User: A lysine on one helix of my target, a YkgJ family cysteine cluster protein from the TACK group, meets a nanobody's CDR3 through packing, a hydrogen bond and a salt bridge.

The target is: MTSLNVILPDSGFRCRQCGVCCKSSPPDISFREQEKIEAKGFAGFLEDPNDFSNRAIRRKRDGSCVFFTEENTCQIHDVKPSICRLEPFVIKDIDFKGNRILLALNSLAVKNCKGLCRGKMDASEDITRAAQTIVEDSMEIIAAKMGLPVGDRRVVSLTRKLLCL

The starting nanobody is: QVQLQESGGGLVQPGGSLRLSCAASGRISSRELPSWFRQAPGKEREFVATAPWSMSSTFYADSVQGRFTVSRDNAKNTVYLQMNSLKPEDTAVYYCAILGVLPSRGNLDYWGQGTQVTVSS

Computed backbone of the complex, before any changes:
Amino acid sequence: MTSLNVILPDSGFRCRQCGVCCKSSPPDISFREQEKIEAKGFAGFLEDPNDFSNRAIRRKRDGSCVFFTEENTCQIHDVKPSICRLEPFVIKDIDFKGNRILLALNSLAVKNCKGLCRGKMDASEDITRAAQTIVEDSMEIIAAKMGLPVGDRRVVSLTRKLLCL
Amino acid sequence: QVQLQESGGGLVQPGGSLRLSCAASGRISSRELPSWFRQAPGKEREFVATAPWSMSSTFYADSVQGRFTVSRDNAKNTVYLQMNSLKPEDTAVYYCAILGVLPSRGNLDYWGQGTQVTVSS
């Protein structure tokens, strides 16, 4: 599969480790991402370990992610889930004919993320790869479960419907 | 844990209609894909239809397009499959499924027990 070109919004970004995204909605994680975190020696980090339909990372009493420290660091930074790597961006649209993924700023991030700035976008390659991974993995999973080729129009349409803003 | 129960199967003549129901024991997430599959004797299970959270985006296998319609009742946690213009080749066990199709769902799927549909002259 040809990698999709990721179009970043016209914005600068440098993560200030302000903790805003760590205090917002808990990130849902894939089984693969759970395995990577467990390989680092962590356990008991899912909000409801017995509800496999809810794979959100647990919150502390103050509402922040269980991995977010008082030193404003993430204990699992090197194995962050793809959703966390995509912050402060969301997938706005996927143009499969044009081979593009369009990112936009999360509306909450526009109000609250202290890393948004004029100037250069740091970590653009990491953000790009996270978006590509989310789209490609979702397409492969959907195709496999429907018994259809990855390029089938129904797989493409479902992927767009489930992922886009 | 979500449990699924299909109902509405039975014996029907060619050209007839049936309506299948799939009651879920819990809420169906907007990130899950309620789907219908079927399996005829000696064949692999095949996709029939899907009802994404937004019903404007329903999709069907080519073999049933225009004859089958999915719908849902969110208040009852129930998904329906309306089958019209039935043919003998539609004979199969029909399964309701809630598919975990995004990477965050860990590939967990929920399947019902199936309901038999028989179309015979």
């Amino acid at each position: 599969m040809t990698s999709l070109n990721v179009i970043l919004p016209d914005s600068g970004f440098r993560c200030r480790q302000c903790g805003v995204c760590c205090k917002s909605s808990p990130p849902d994680i894939s089984f693969r991402e759970q395995e990577k975190i467990e390989a680092k020696g962590f356990a008991g980090f899912l909000e409801d370990p017995n509800d496999f339909s809810n794979r959100a990372i647990r919150r502390k009493r103050d509402g922040s992610c269980v991995f977010f420290t008082e030193e404003n660091t993430c204990q699992i930074h090197d194995v962050k889930p793809s959703i966390c790597r995509l912050e402060p961006f969301v997938i706005k649209d996927i143009d499969f004919k044009g081979n593009r993924i369009l990112l936009a700023l999360n509306s909450l991030a526009v109000k609250n993320c202290k890393g948004l700035c004029r100037g250069k976008m740091d970590a653009s390659e990491d953000i790009t790869r996270a978006a590509q991974t989310i789209v490609e993995d979702s397409m492969e999973i959907i195709a496999a479960k429907m018994g259809l080729p990855v390029g089938d129009r129904r797989v493409v349409s479902l992927t767009r419907k489930l992922l886009c803003l | 844990q979500v449990q699924l129960q299909e109902s509405g199967g039975g014996l029907v003549q060619p050209g007839g209609s049936l309506r299948l129901s799939c009651a879920a024991s819990g809420r169906i997430s907007s990130r899950e894909l309620p789907s219908w599959f079927r399996q005829a004797p000696g064949k692999e299970r095949e996709f029939v239809a899907t009802a994404p959270w937004s019903m404007s985006s329903t999709f069907y296998a080519d073999s049933v397009q225009g004859r089958f319609t999915v719908s849902r009742d969110n208040a009852k946690n129930t998904v329906y499959l309306q089958m019209n213009s039935l043919k003998p080749e539609d004979t199969a066990v029909y399964y309701c499924a809630i598919l975990g199709v995004l990477p965050s769902r860990g590939n967990l799927d929920y399947w019902g027990q199936g309901t038999q549909v028989t179309v015979s002259s």

How do they fit together?

Model: That lysine is target K145, met by binder L99, G100 and D109. CDR3 also reaches the target loops around D28 and S53, while CDR2 and nearby framework residues cover target M146 and the helix from R154 to K161. Every structure and outcome here reflects a prediction model's view of the interface, not a laboratory measurement.

User: Binder S56 has no steady contact, and V101 rests against target I142. Verdict on S56->Q + V101->T?

Model: Detrimental, by prediction. The variant cannot be placed reliably, so its contacts are unknown. A hydroxyl beside hydrophobic target I142 may be unwelcome in this pose, but neither swap is tested alone.

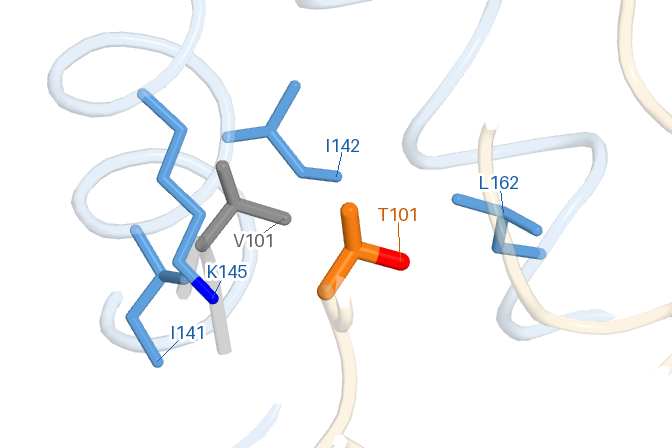
V101->T near target I141, I142, K145 and L162, with the old side chain gray, the new one orange and target residues blue. Dashes in these pictures mark polar contacts in a single prediction; the text counts only contacts that most of the models share.

User: Is P34->A + P52->H + V101->T + N107->S expected to keep, gain or lose binding? P34 has no stable partner, P52 and V101 lie against target L158 and I142, and N107 grazes target K145.

Model: It is expected to lose binding. No dependable pose emerges. Histidine may fit poorly where the compact proline meets target L158, though any of the swaps could contribute.

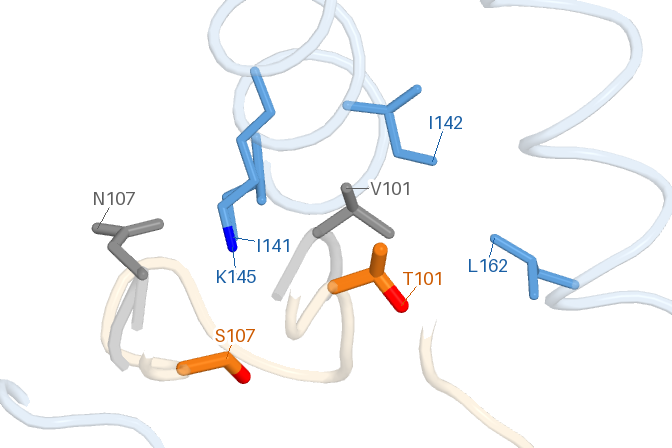
V101->T and N107->S, with target I141, I142, K145 and L162.

User: Should S54->N + F59->T + N107->P + D109->Y be avoided? The main contacts at stake are F59's with target R154, S157 and L158, and D109's salt bridge to target K145.

Model: Yes, predicted binding drops. The placement is uncertain, but giving up both an aromatic ring along the helix and a charge pair is a plausible cost.

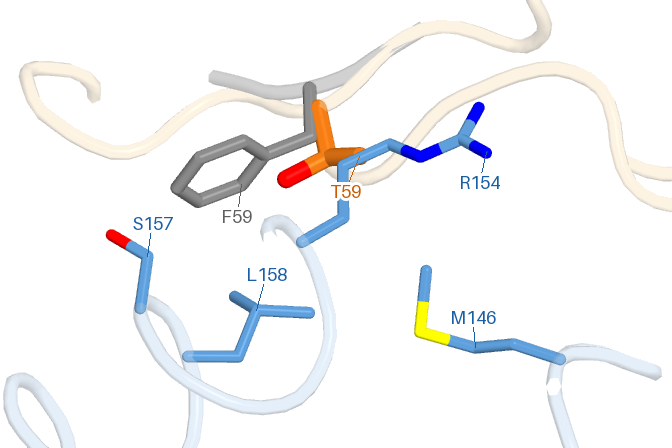
F59->T laid onto the earlier pose, beside target M146, R154, S157 and L158.

User: What is the verdict on S54->T + S57->G + F59->V + L99->Y? S54 has no steady partner, S57 hydrogen-bonds to target K161, F59 lies along that helix, and L99 leans on target K145.

Model: Strongly detrimental in the model, with no trustworthy pose. Glycine lacks serine's hydroxyl and valine covers less than phenylalanine, so CDR2 probably loses some of its hold on the helix.

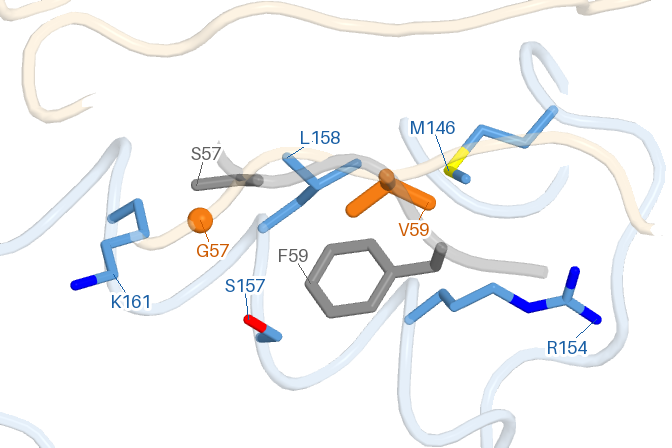
F59->V and S57->G, with target R154, S157, L158 and K161.

User: Does S54->G + S57->A + L99->G + G106->L keep, gain or lose binding? S57 and L99 meet target K161 and K145, while S54 and G106 make no lasting contact.

Model: A large loss is predicted, and the binding geometry is unresolved. Trimming side chains may leave both lysines less well covered, and moving glycines around could also change the loops' shapes.

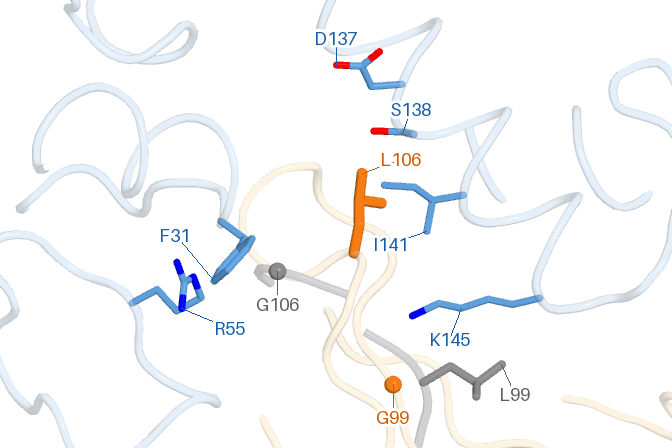
G106->L and L99->G laid onto the earlier pose, among target F31, R55, I141 and K145.

User: Should I avoid E32->D + S104->D? E32 brushes target S53, and S104 sits against target D28 and I29, with a backbone hydrogen bond to target R55.

Model: Not necessarily; it is computed to be about neutral, so the starting sequence remains the working design. D32 has no steady contact, and D104 only skims target S30. Binder R27 gains a salt bridge to target D51, which may offset the lost contacts.

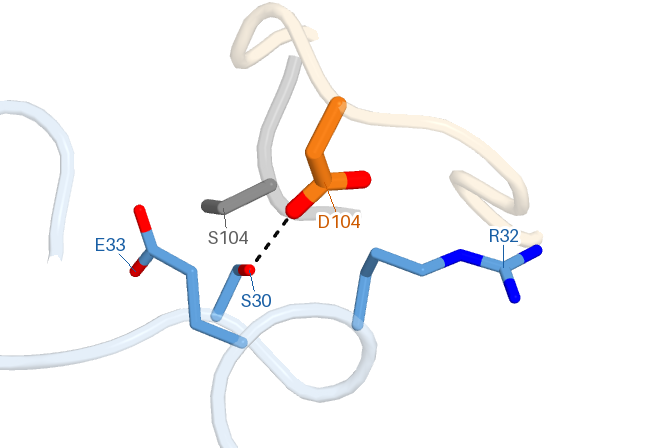
S104->D near target S30, R32 and E33, with the old binder laid onto the new pose.

User: Verdict on R31->Q + G106->E + D109->N + Y110->R? R31 hydrogen-bonds to the backbone of target L162, G106 is unengaged, D109 pairs with target K145, and Y110 grazes target S53.

Model: Predicted to be detrimental. There is no reliable complex to inspect, but asparagine lacks the charge that complements target K145, which could be part of the reason.

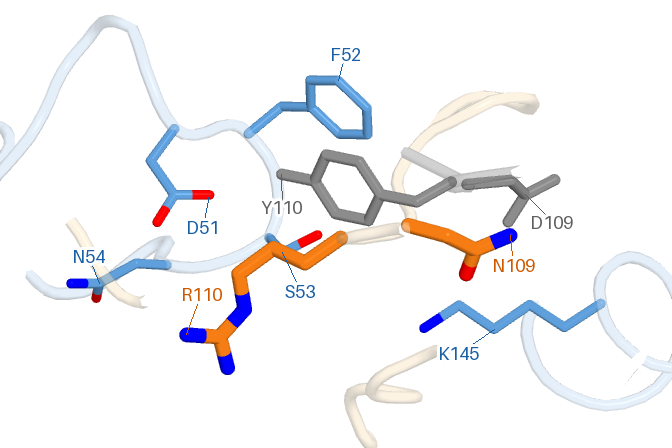
D109->N and Y110->R, with target D51, F52, S53 and K145.

User: Would V101->M + G106->Y keep, gain or lose binding? Of the two, only V101 has a steady contact, with target I142.

Model: Lose, according to the prediction, which settles on no clear pose. Both swaps add bulk, and tyrosine restricts a backbone that glycine leaves flexible, so CDR3 may no longer fit.

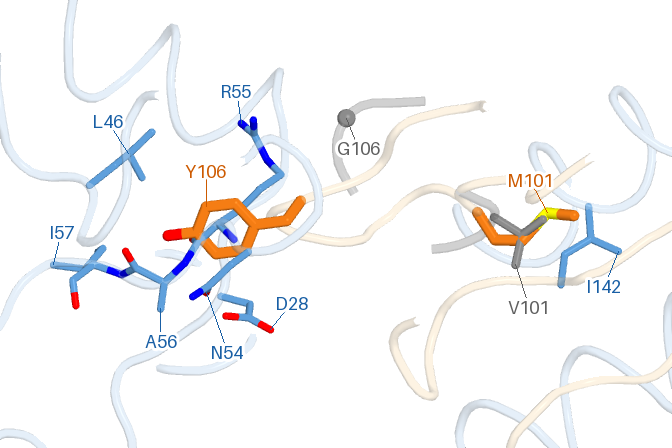
V101->M and G106->Y laid onto the earlier pose, near target D28, N54, R55 and I142.

User: Is T50->W + D109->Y one to avoid? T50 touches target L158, and D109 holds the salt bridge to target K145.

Model: Yes, modelled binding drops sharply. Without a credible pose I can only infer that tryptophan crowds the helix while tyrosine forfeits the charge pair. Every variant replacing D109 so far fares worse, though always with other swaps present.

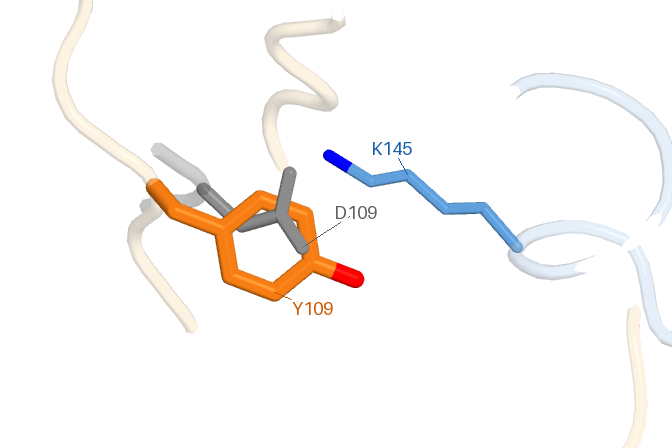
D109->Y laid onto the earlier pose, beside target K145.

User: Your verdict on V101->I + R105->W? V101 contacts target I142, and R105 lies against target S53, hydrogen-bonding to its backbone.

Model: Detrimental, as computed, and the new contacts cannot be read with confidence. Isoleucine is a modest change, so I suspect the rigid tryptophan, which cannot easily copy arginine's flexible reach. The pair leaves that unproven.

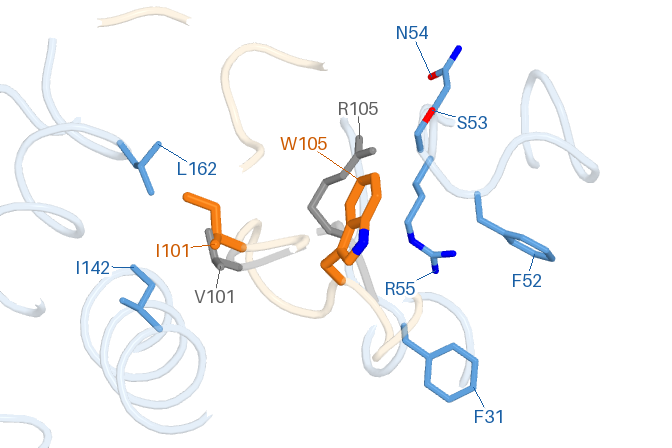
R105->W and V101->I laid onto the earlier pose, with target F52, S53, I142 and L162.

User: Is L99->T + L102->R likely to keep, gain or lose binding? L99 rests on target K145, and L102 lightly touches target S138, I141, L162 and L163.

Model: It is predicted to lose binding. The arrangement is uncertain, but arginine would bring a charge into mostly hydrophobic surroundings, and threonine offers less surface to the lysine's carbon chain.

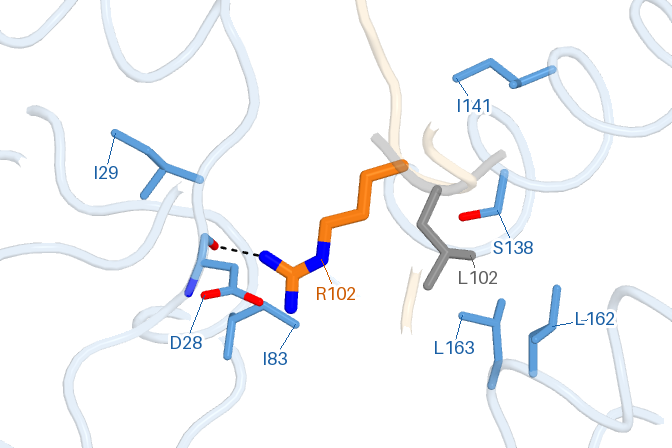
L102->R among target S138, I141, L162 and L163.

User: Should S29->D + P34->A be avoided? Both sit in CDR1, and neither has a steady target contact.

Model: No, it greatly boosts predicted binding and becomes the working design. Neither new residue engages the target, yet binder R31 and P52 now pack against target L162, and T50 against target M146. Direct contacts at the swapped positions do not explain this. Perhaps a reshaped CDR1 lets its neighbours settle closer, but neither swap can take sole credit.

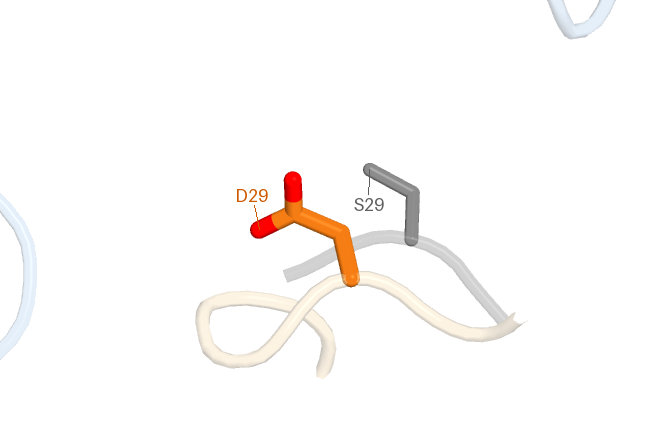
S29->D, with no target residue close enough to be drawn.

User: On that background, what is the verdict on P103->E + S104->G + N107->R + L108->V? P103 nestles against target D137, S138 and I141 and shares a backbone hydrogen bond with target S30. S104 meets target D28, N107's backbone bonds to target K145, and L108 covers target F52.

Model: Strongly detrimental in the prediction. The pose shifts, and E103 lies against target S30, close to acidic target E33 and D137. G104 only grazes target D28, R107 has no steady partner, and V108 moves to target S53. Charge repulsion and lost packing are likely contributors.

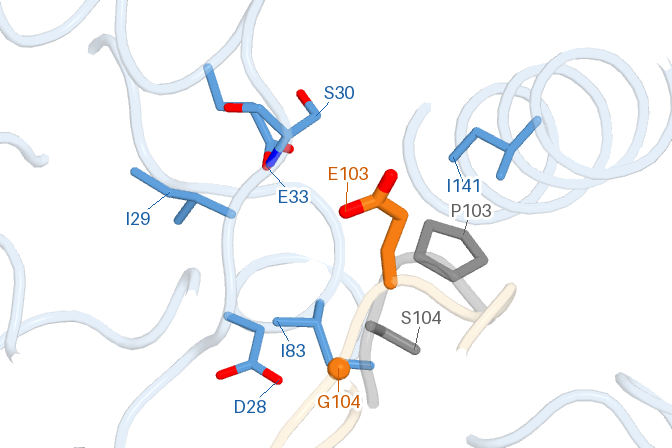
P103->E and S104->G near target D28, S30, E33 and I141, with the old binder laid onto the new pose.

User: Does R31->G + L102->G + P103->V + S104->L keep, gain or lose binding? In order, the old residues contact target L162, L163, the D137 patch and D28.

Model: It is expected to lose binding. G31, G102 and L104 merely brush target L162, I141 and D28, respectively. V103 finds target I134 and binder L33 reaches target L162, apparently too little to replace the lost packing.

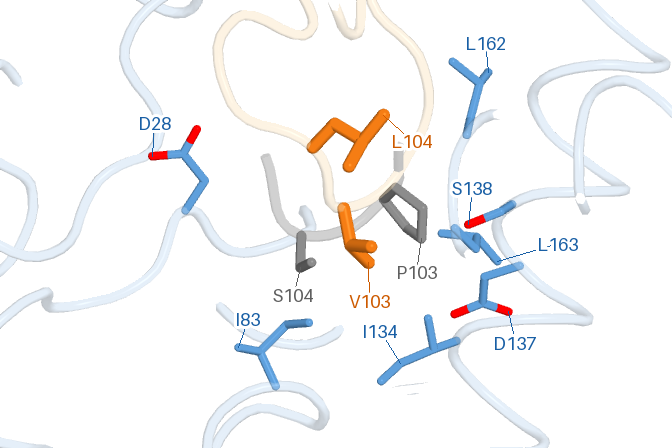
P103->V and S104->L, with target D28, I134, D137 and S138.

User: Should I steer clear of N107->H + L108->R? N107 bonds through its backbone to target K145, and L108 lies on target F52.

Model: Not necessarily; predicted binding is about the same, and the working design is unchanged. H107 makes only glancing contacts, while R108 packs against target F52 and S53 and forms a salt bridge with target D51. The new charge pair may balance the lost hydrogen bond.

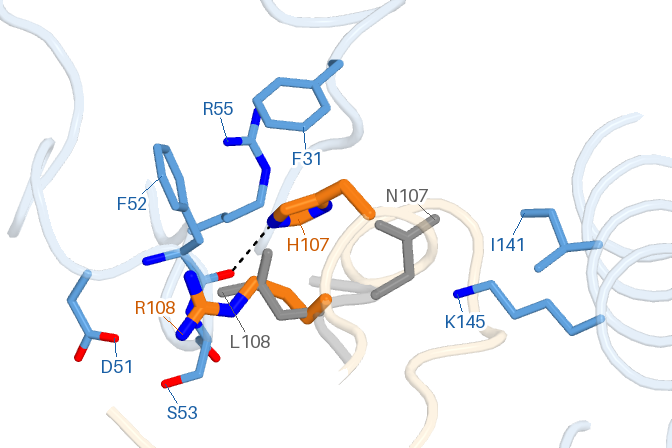
L108->R and N107->H, with target D51, F52, S53 and K145.

User: Verdict on E32->Y + V101->T + N107->H + L108->R? E32 has no steady contact now, V101 sits against target I141 and I142, and N107 and L108 meet target K145 and F52.

Model: Beneficial, by prediction, and the swaps are carried forward. The pose shifts: R108 forms salt bridges with target D48 and D51 and touches target N54, while the backbones of H107 and S104 bond to target D28. T101 and L33 pack against target L162, which Y32 grazes, and F37 gains target M146. Binder R31, L33 and P103 let go of target L162, L158 and D137, respectively.

Since the swaps at 107 and 108 are neutral as a pair, E32->Y, V101->T or both seem needed for the gain. V101->T also appears in two losing variants, so its effect may depend on the pose and accompanying swaps.

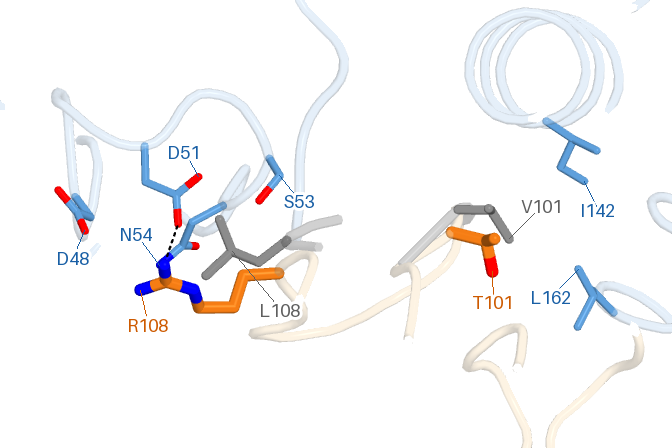
L108->R and V101->T with target D48, D51, N54 and L162, the old binder laid onto the new pose.

User: Which design comes out best overall?

Model: The one carrying S29->D + E32->Y + P34->A + V101->T + N107->H + L108->R. It is predicted to bind far better than the start, with a confidently modelled interface.

Its sequence is: QVQLQESGGGLVQPGGSLRLSCAASGRIDSRYLASWFRQAPGKEREFVATAPWSMSSTFYADSVQGRFTVSRDNAKNTVYLQMNSLKPEDTAVYYCAILGTLPSRGHRDYWGQGTQVTVSS

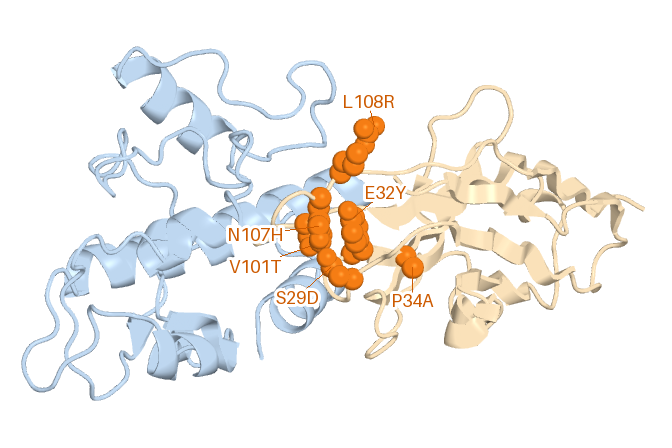
The whole final complex, with the target pale blue, the binder pale orange and side chains that differ from the start as orange spheres.

User: What does this target want from a binder?

Model: The predictions favor hydrophobic cover for its helices. Binder F37, F47 and T50 surround target M146, while compact T50 and P52, aromatic F59, L33 and T101 cover target L158 and L162 between them. Binder L102 and P103 supply nonpolar packing around target I83, I134, I141 and L163.

They also favor polar partners for the target's charges: acidic D62 and D109 for target R154 and K145, the S57 hydroxyl for target K161, R105 for target E87, and R108 for target D48 and D51. The CDR3 backbone supplies hydrogen bonds to target D28. CDR1 positions without direct contacts are worth varying too, since they may influence how the rest sits.

The predictions disfavor variants that put bulk at binder positions 50, 52 or 106, shrink F59, replace S57, L99 or L102, remove the charge of R105 or D109, or place an acid at 103 near the target's own acids. All of these swaps come in combinations, so each warning is an inference about its position.